# Design review: an antibody Fv against an Enterobacterales immunity protein

The target is an immunity protein from Enterobacterales, or possibly one domain of it. Its site is mostly helical and mixes charged side chains with hydrophobic ones.

Target sequence: MINFKEMIERESVENILLYLAPLRSFPDIDNMFVRYKFEIIEKGLLYPAYANLLKGGMFIEDEKGHTRKGPNWKEPEFVTKKKYGIE

Starting Fv: VH: QVQLVESGGGVVQPGRSLRLSCAASGFILSDDLMHWVRQAPGKGLEWVAIISLSSGGTYYADSVKGRFTISRDNSKNTLHLQMNSLRAEDTAIYYCARASEEFFEDHFAIAMDVWGQGTTVTVSS VL: QSVLTQPPSVSEAPRQRVTISCSGSSSNIGNSNVNWYQQFPGKAPKLLIYYNNKRPSGVSDRFSGSKSGTSASLAISGLQSEDEAYYYCAAMPLHKIETVFGGGTKLTVL

Folding the sequences together gives this model.
Amino acid sequence: MINFKEMIERESVENILLYLAPLRSFPDIDNMFVRYKFEIIEKGLLYPAYANLLKGGMFIEDEKGHTRKGPNWKEPEFVTKKKYGIE
Amino acid sequence: QVQLVESGGGVVQPGRSLRLSCAASGFILSDDLMHWVRQAPGKGLEWVAIISLSSGGTYYADSVKGRFTISRDNSKNTLHLQMNSLRAEDTAIYYCARASEEFFEDHFAIAMDVWGQGTTVTVSS
Amino acid sequence: QSVLTQPPSVSEAPRQRVTISCSGSSSNIGNSNVNWYQQFPGKAPKLLIYYNNKRPSGVSDRFSGSKSGTSASLAISGLQSEDEAYYYCAAMPLHKIETVFGGGTKLTVL
Repeated sequence: MINFKEMIERESVENILLYLAPLRSFPDIDNMFVRYKFEIIEKGLLYPAYANLLKGGMFIEDEKGHTRKGPNWKEPEFVTKKKYGIE
Repeated sequence: QVQLVESGGGVVQPGRSLRLSCAASGFILSDDLMHWVRQAPGKGLEWVAIISLSSGGTYYADSVKGRFTISRDNSKNTLHLQMNSLRAEDTAIYYCARASEEFFEDHFAIAMDVWGQGTTVTVSS
Repeated sequence: QSVLTQPPSVSEAPRQRVTISCSGSSSNIGNSNVNWYQQFPGKAPKLLIYYNNKRPSGVSDRFSGSKSGTSASLAISGLQSEDEAYYYCAAMPLHKIETVFGGGTKLTVL
């Protein structure tokens, strides 16, 4: 249904996190990058991108450590445009 | 039927080279993550290398880095492991393994769902 | 020493239940998913459990997996002689590409 291969190959790490971090656990997101763009994991780029978004208020973490949308979160353009089979 | 068959193992002296092959059937090898895993006699499993599905990116265990090269030949649907500067501690059964899209679609998991039978490499004087 | 620690062997009588532990750390089991592999002597490993507790098609529901904190566990109920094998836990540590295997556990059915 959703074309995650094209999404991960074409979108910035930050925009993918804005979409996925509120919806999926980090091990799932890691595995998606390992499968489709593993240089992001190899170069250690995923967590610094997340940390910057968290510091910028795009995310907050609840008491159980789960990622929630923060006060500055905004829907990435590829989601608004319903690219890759997003409804 | 999905199948992996390794070949190219043998007995070689230290410092020499071997090239292993892993023939895939029933699926397109470049559509999946592919691994080499080895098992020394009487020992456990040791991960060796991975090759990515689209970019051809590769990553290696520290014990083999700089000596081994994983590659694939898409025209023959075959995975390879070039092993240079072989050492006694490289003696093992070498398996190729697939982490398929089937498991990924069910969950975002990376698990080795198909294994070959293995090919034996013995490095001795 | 393996990064993931398993008991070297476990044994139990037929039709009973056994558990095999896999102890790790926050950098692997604590923040990643665990797979389990079964290996008979002279044979290739076979995927038994993935994503902590999921069974591939064709794997008996006598096999179950769980994860808590930095440890994982494989349980086998209704033990049969054909369950005698080595069992390996495995994980891909968070933010890593490599797979780490446990040292393996030999199951003997008495």

All structures here were modelled, and every effect on binding comes from computation rather than experiment. Numbering is sequential along each chain. Binder residues carry a VH or VL prefix, and unprefixed residues belong to the target. Each mutant was compared with the parent, the best design up to that point.

## CDR-H2 and the CDR3 loops along the helical face

The first mutant was VH S52K/L53I. In CDR-H2, VH S52 lay against F38 and VH L53 against R35. The pair likely made the Fv a much looser binder than the parent. The mutant could not be placed on the target with confidence, so its contacts are unknown. A long, positive lysine near R35 may have been a poor fit, but the edits were not separated.

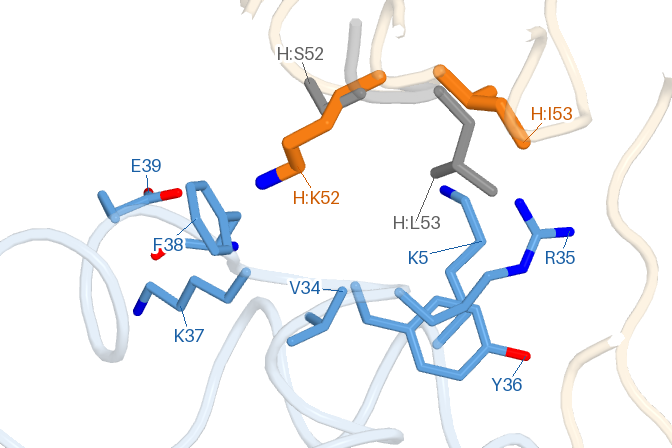
VH S52K/L53I near target R35 and F38, with old side chains in gray, new ones in orange and target residues in blue. Only one of the repeated predictions is pictured each time, with dashes for its possible hydrogen bonds; the description keeps to bonds found in a majority of the models.

VH F108Y/VL H95F changed both CDR3 loops. VH F108 rested on D28, N31 and M32, while VL H95 touched Y47 and made a backbone hydrogen bond to D30. When the pair was introduced, predicted binding improved, and this mutant became the parent. VH Y108 kept its packing and added a backbone hydrogen bond to D28. VL F95 kept the histidine's contacts and also reached F26, plausibly a good match for that aromatic patch. Either edit could have supplied the gain.

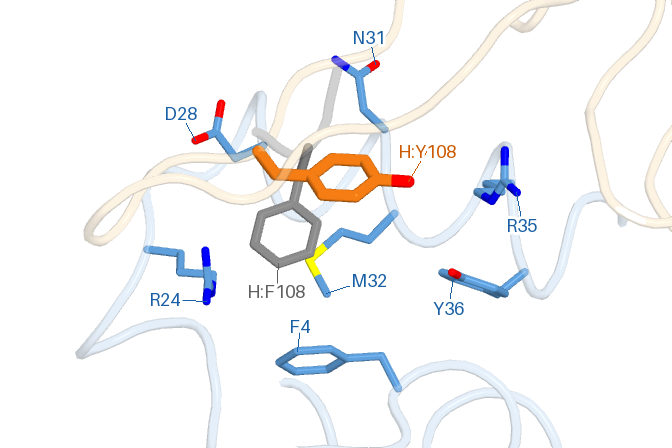
VH F108Y beside target D28, N31 and M32.

In VH A109T/VL M92R, the CDR-H3 alanine had no consistent partner, and the CDR-L3 methionine leaned on V34. I read the prediction as a gain for binding, and both edits were carried forward. VL R92 still met V34 but added a salt bridge to D30 and a hydrogen bond to N31, whereas VH T109 only grazed N31. These polar contacts probably outweighed the loss of VH F103's contact with M32 and VL N33's hydrogen bond to D28.

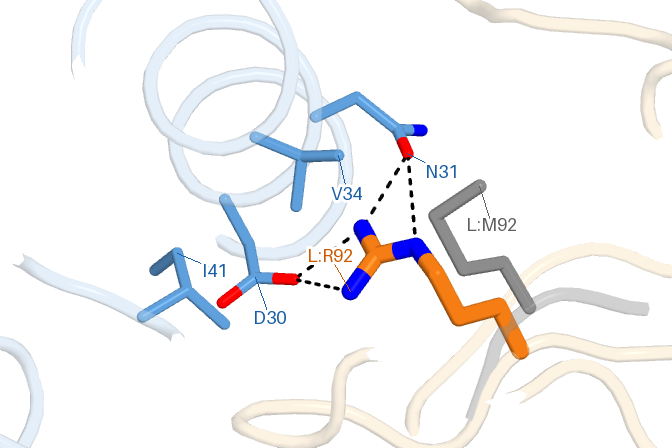
VL M92R among target D30, N31 and V34.

## Around R24, D28 and D30

VH D106N altered a CDR-H3 residue that made a backbone hydrogen bond to R24. The computed verdict was a probable impairment. That bond survived and VH I110 gained contact with V34, so the contacts do not explain the drop. Removing a negative charge near an arginine may have contributed.

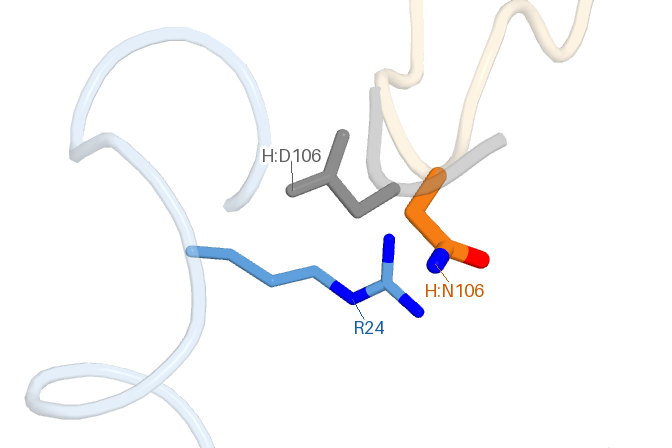
VH D106N next to target R24.

VH E105Q/VL Y51R combined a CDR-H3 position lacking a regular contact with the CDR-L2 tyrosine that lay against D28 and hydrogen-bonded to it. Together they were predicted to make the Fv bind worse. VH Q105 remained unengaged, VL R51 formed a salt bridge with D28, and VH H107 reached F4 and Y36. However, the VH D32 salt bridge to R35 and the VH D106 bond to R24 disappeared. The new ion pair apparently did not make up for these losses and the missing ring.

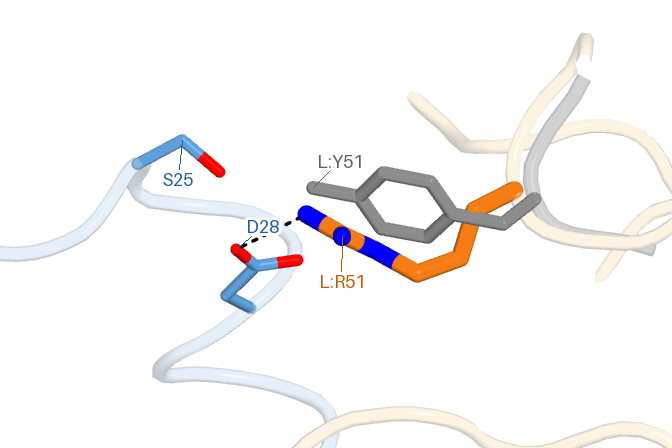
VL Y51R near target S25 and D28.

VL R92N replaced the arginine that engaged D30, N31 and V34. Following this edit, the complex was predicted to be much less stable. The asparagine held no lasting contact, probably because it is too short to span the gap and has no charge to offer D30.

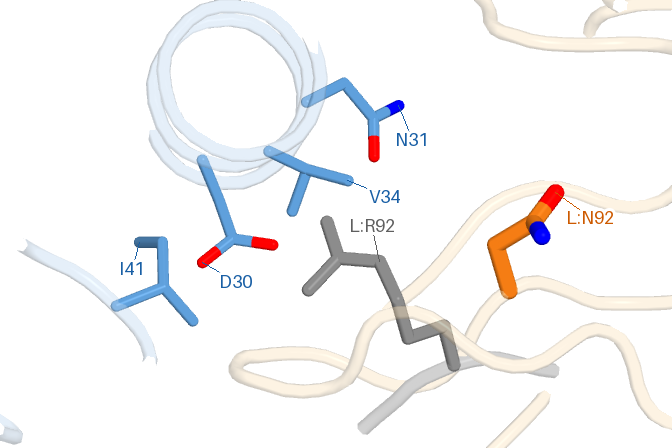
VL R92N facing target D30, N31 and V34.

## The F38 patch, R35 and the F26 patch

VL I97L changed a CDR-L3 residue nestled against F38, I41 and E42. It likely made the Fv a tighter binder, and the mutant became the parent. Leucine retained those partners and added V34, although VL R92 lost V34 and VH Y59 lost F38 and E42. Since the two side chains are isomers, the benefit presumably came from shape, with leucine's more distal branch fitting this patch better.

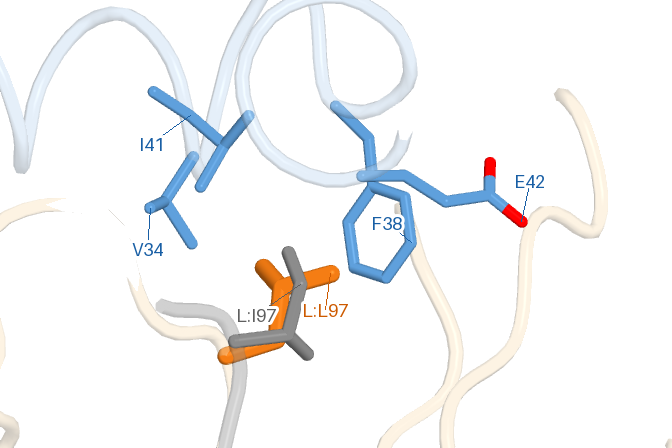
VL I97L against target V34, F38, I41 and E42.

VH D32E lengthened the CDR-H1 acid that formed a salt bridge with R35. With this edit, predicted binding held steady, and the parent was retained. Glutamate made the same bridge, suggesting that the flexible arginine could accommodate either length.

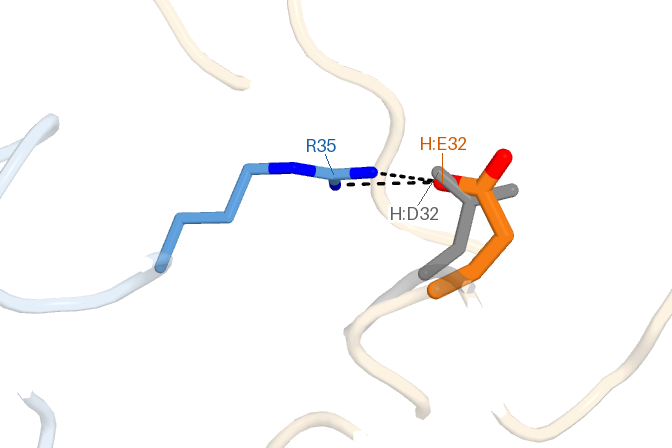
VH D32E beside target R35.

VH D106N/VL F95H involved the aspartate at R24 and the phenylalanine that now touched F26, L46 and Y47. I took the prediction as a non-event for binding, and neither edit was kept. Both residues preserved their backbone bonds, to R24 and D30 respectively. VL H95 held F26 and Y47 but not L46, and VH L33 lost V34. VH D106N alone had hurt an earlier parent, and the contacts do not explain why this pair was neutral.

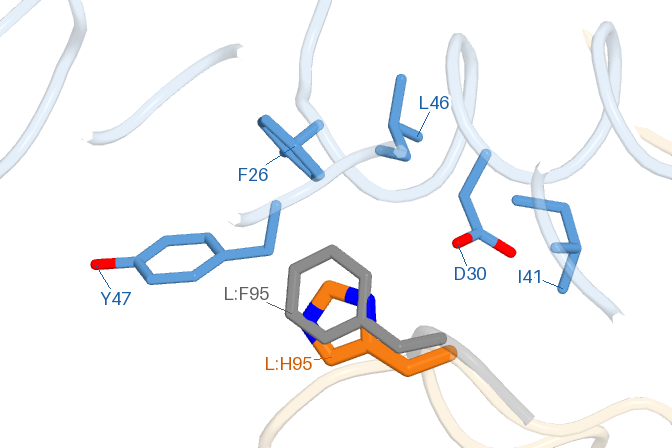
VL F95H near target F26, D30, L46 and Y47.

## D30 and N31, and the CDR-H2 side of F38

In VH G57A/VL R92S, the CDR-H2 glycine only skimmed F38, while the arginine bonded to D30 and N31. The model indicated a probable impairment, and a large one. VH A57 settled against F38, but VL S92 had no persistent partner. Backbone bonds to R35 rearranged and the VH E101 salt bridge to it was lost. The missing arginine was the likeliest cause, given the earlier asparagine result.

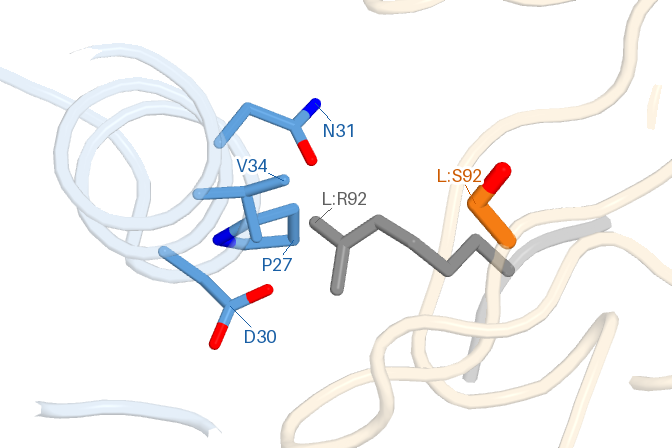
VL R92S near target D30, N31 and V34.

VL R92I put a branched hydrophobe in place of the same D30 and N31 partner. It was predicted to make the Fv bind far worse. Isoleucine found no regular contact, even with V34, so it presumably lacked both the reach and the polarity for this spot.

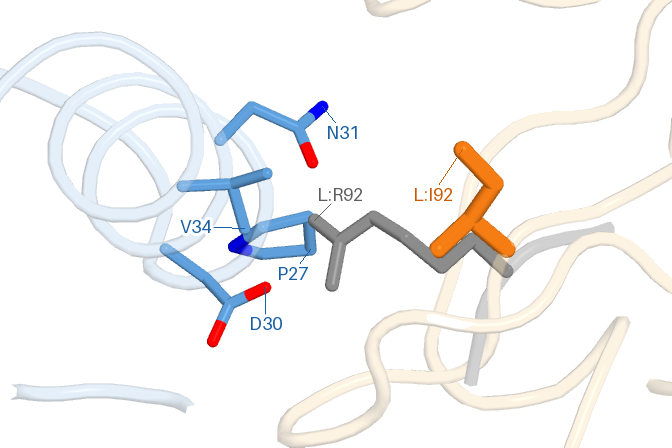
VL R92I opposite target D30, N31 and V34.

VH S52Y enlarged the serine lying against F38. Following the edit, the modelled complex was far less stable. Tyrosine touched R35, Y36 and F38 and hydrogen-bonded to the R35 backbone. Yet R35 lost its contacts with VH D31, VH D32 and VH L53, while gaining a backbone bond from VH A99. The ring probably crowded an arrangement worth more than its own contacts.

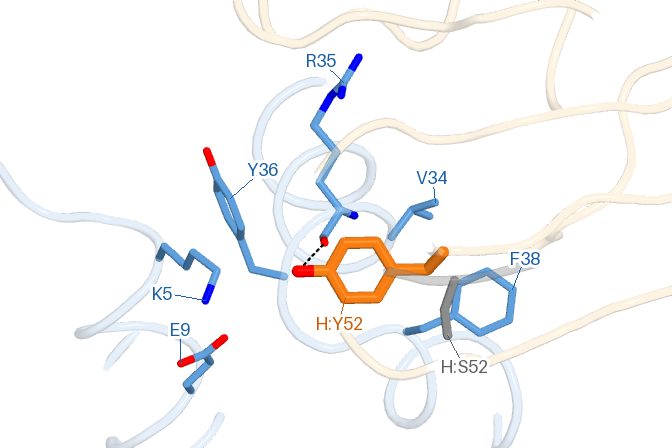
VH S52Y among target R35, Y36 and F38.

VH D106N/VL R92N neutralized the aspartate at R24 and the arginine at D30 and N31. This likely produced a much looser binder. VH N106 kept its backbone bond, but VL N92 only brushed D30 and N31. The VH E101 salt bridge to R35 also went, and new backbone bonds to R35 and N31 evidently did not compensate. The result matched the large loss seen with VL R92N alone.

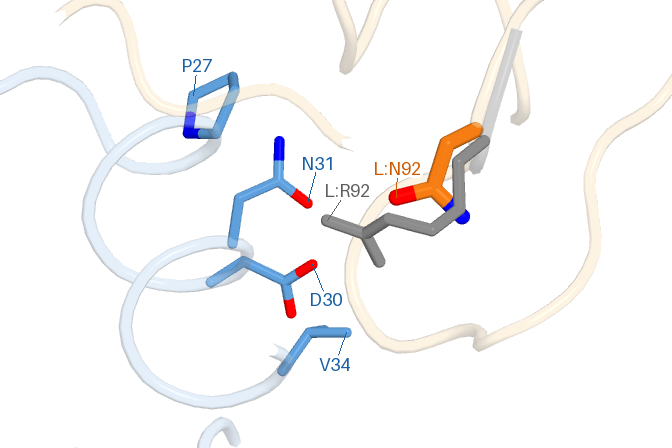
VL R92N by target D30, N31 and V34.

## The surroundings of V34 and R35

VH D32S/S52D removed the acid paired with R35 and placed one at the position touching F38. When both edits were introduced, predicted binding declined. VH S32 made only glancing contact with R35, and VH D52 lay against F38 without replacing the salt bridge. The lost ion pair, a charge beside a hydrophobic ring, or both could account for this.

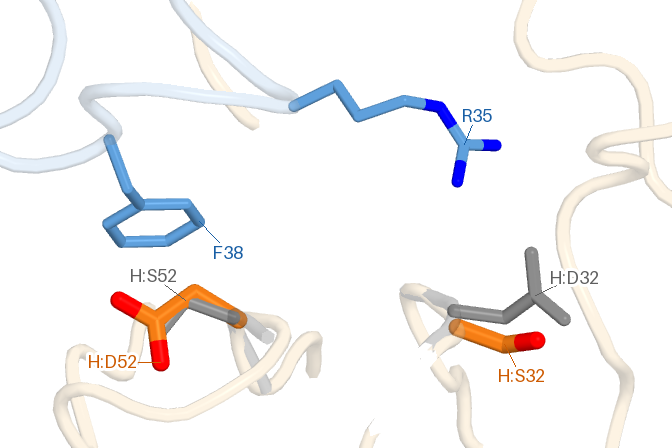
VH D32S/S52D near target R35 and F38.

VH L33M/VL Y51F changed the CDR-H1 leucine resting on V34 and R35 and the tyrosine bonded to D28. I read the prediction as a loss for binding. VH M33 kept the leucine's partners, while VL F51 lost the hydrogen bond and hardly met D28. That points to the missing hydroxyl, though the methionine was never tested alone.

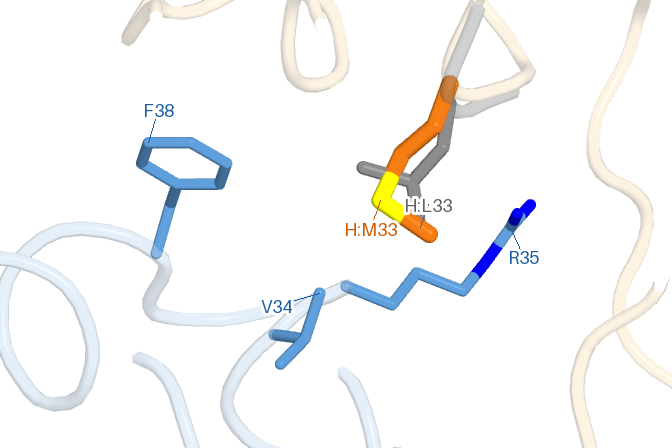
VH L33M beside target V34, R35 and F38.

VL R92S was then tried alone, again removing the partner of D30 and N31. The computed result was a probable severe impairment. Serine made no sustained contact, VH Y108 lost its packing against N31, and VH D31 lost its backbone bond to R35. The serine was therefore sufficient for a large loss without VH G57A, perhaps because the arginine also steadied neighbouring contacts.

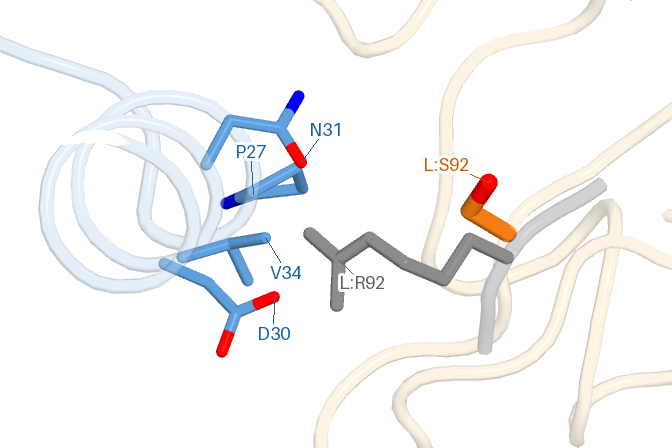
VL R92S across from target D30, N31 and V34.

VH S100G/VL R92Y paired a CDR-H3 serine that had no fixed partner with the same arginine at D30 and N31. The edits were predicted to make the Fv bind worse. VH G100 just grazed R35, and the VH E101 salt bridge was lost. VL Y92 reached V34 but replaced neither polar bond. Its packing may explain why the loss was milder than with smaller replacements, although the glycine could also have contributed.

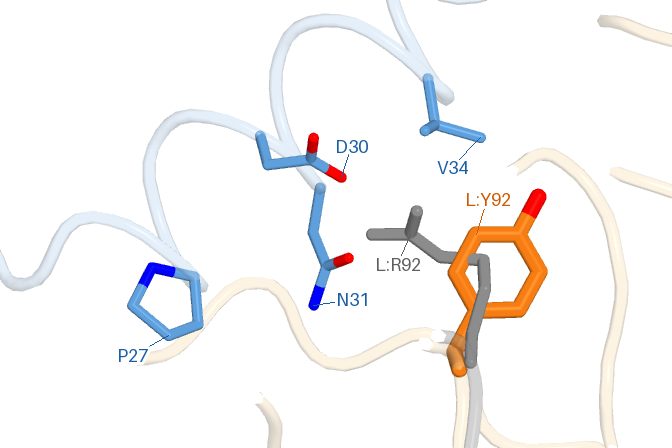
VL R92Y near target D30, N31 and V34.

VH E101Y replaced the CDR-H3 glutamate that lay along R35, formed a salt bridge with it and hydrogen-bonded to Y36. Following this edit, the complex was predicted to be less stable. Tyrosine kept only the packing against R35, which also lost its bonds to VH D31 and VH D32. New contacts from VH A99 and VH H107 apparently could not replace the acids around that arginine.

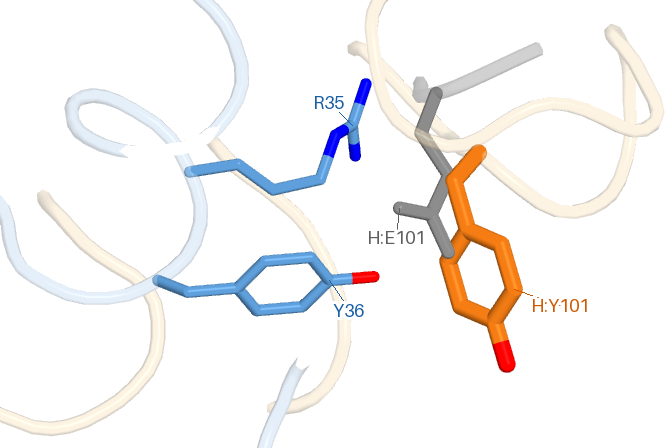
VH E101Y next to target R35 and Y36.

## The complete interface

The best design was the VL I97L mutant, carrying VH F108Y/A109T and VL M92R/H95F/I97L. It was predicted to bind far better than the starting Fv, and its interface was modelled with confidence.

Final Fv: VH: QVQLVESGGGVVQPGRSLRLSCAASGFILSDDLMHWVRQAPGKGLEWVAIISLSSGGTYYADSVKGRFTISRDNSKNTLHLQMNSLRAEDTAIYYCARASEEFFEDHYTIAMDVWGQGTTVTVSS VL: QSVLTQPPSVSEAPRQRVTISCSGSSSNIGNSNVNWYQQFPGKAPKLLIYYNNKRPSGVSDRFSGSKSGTSASLAISGLQSEDEAYYYCAARPLFKLETVFGGGTKLTVL

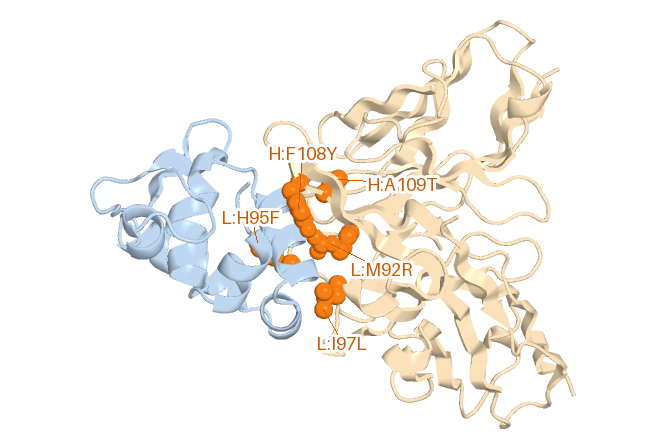
The whole final complex, with the target in pale blue, the binder in pale orange and side chains that differ from the start as orange spheres.

The predictions most clearly favor arginine at VL 92, long enough to reach N31 and charged to pair with D30. They also favor acids around R35, with glutamate at VH 101 and either aspartate or glutamate at VH 32. Leucine suits VL 97 against V34, F38, I41 and E42.

With less certainty, they favor tyrosines at VL 51 and VH 108 beside D28, and aspartate at VH 106 near R24. A ring at VL 95 suits F26 and Y47, although phenylalanine's advantage over histidine was never isolated.

They disfavor uncharged replacements for VL R92, bulky side chains at VH 52, and new contacts made at the expense of the salt bridges to D30 and R35.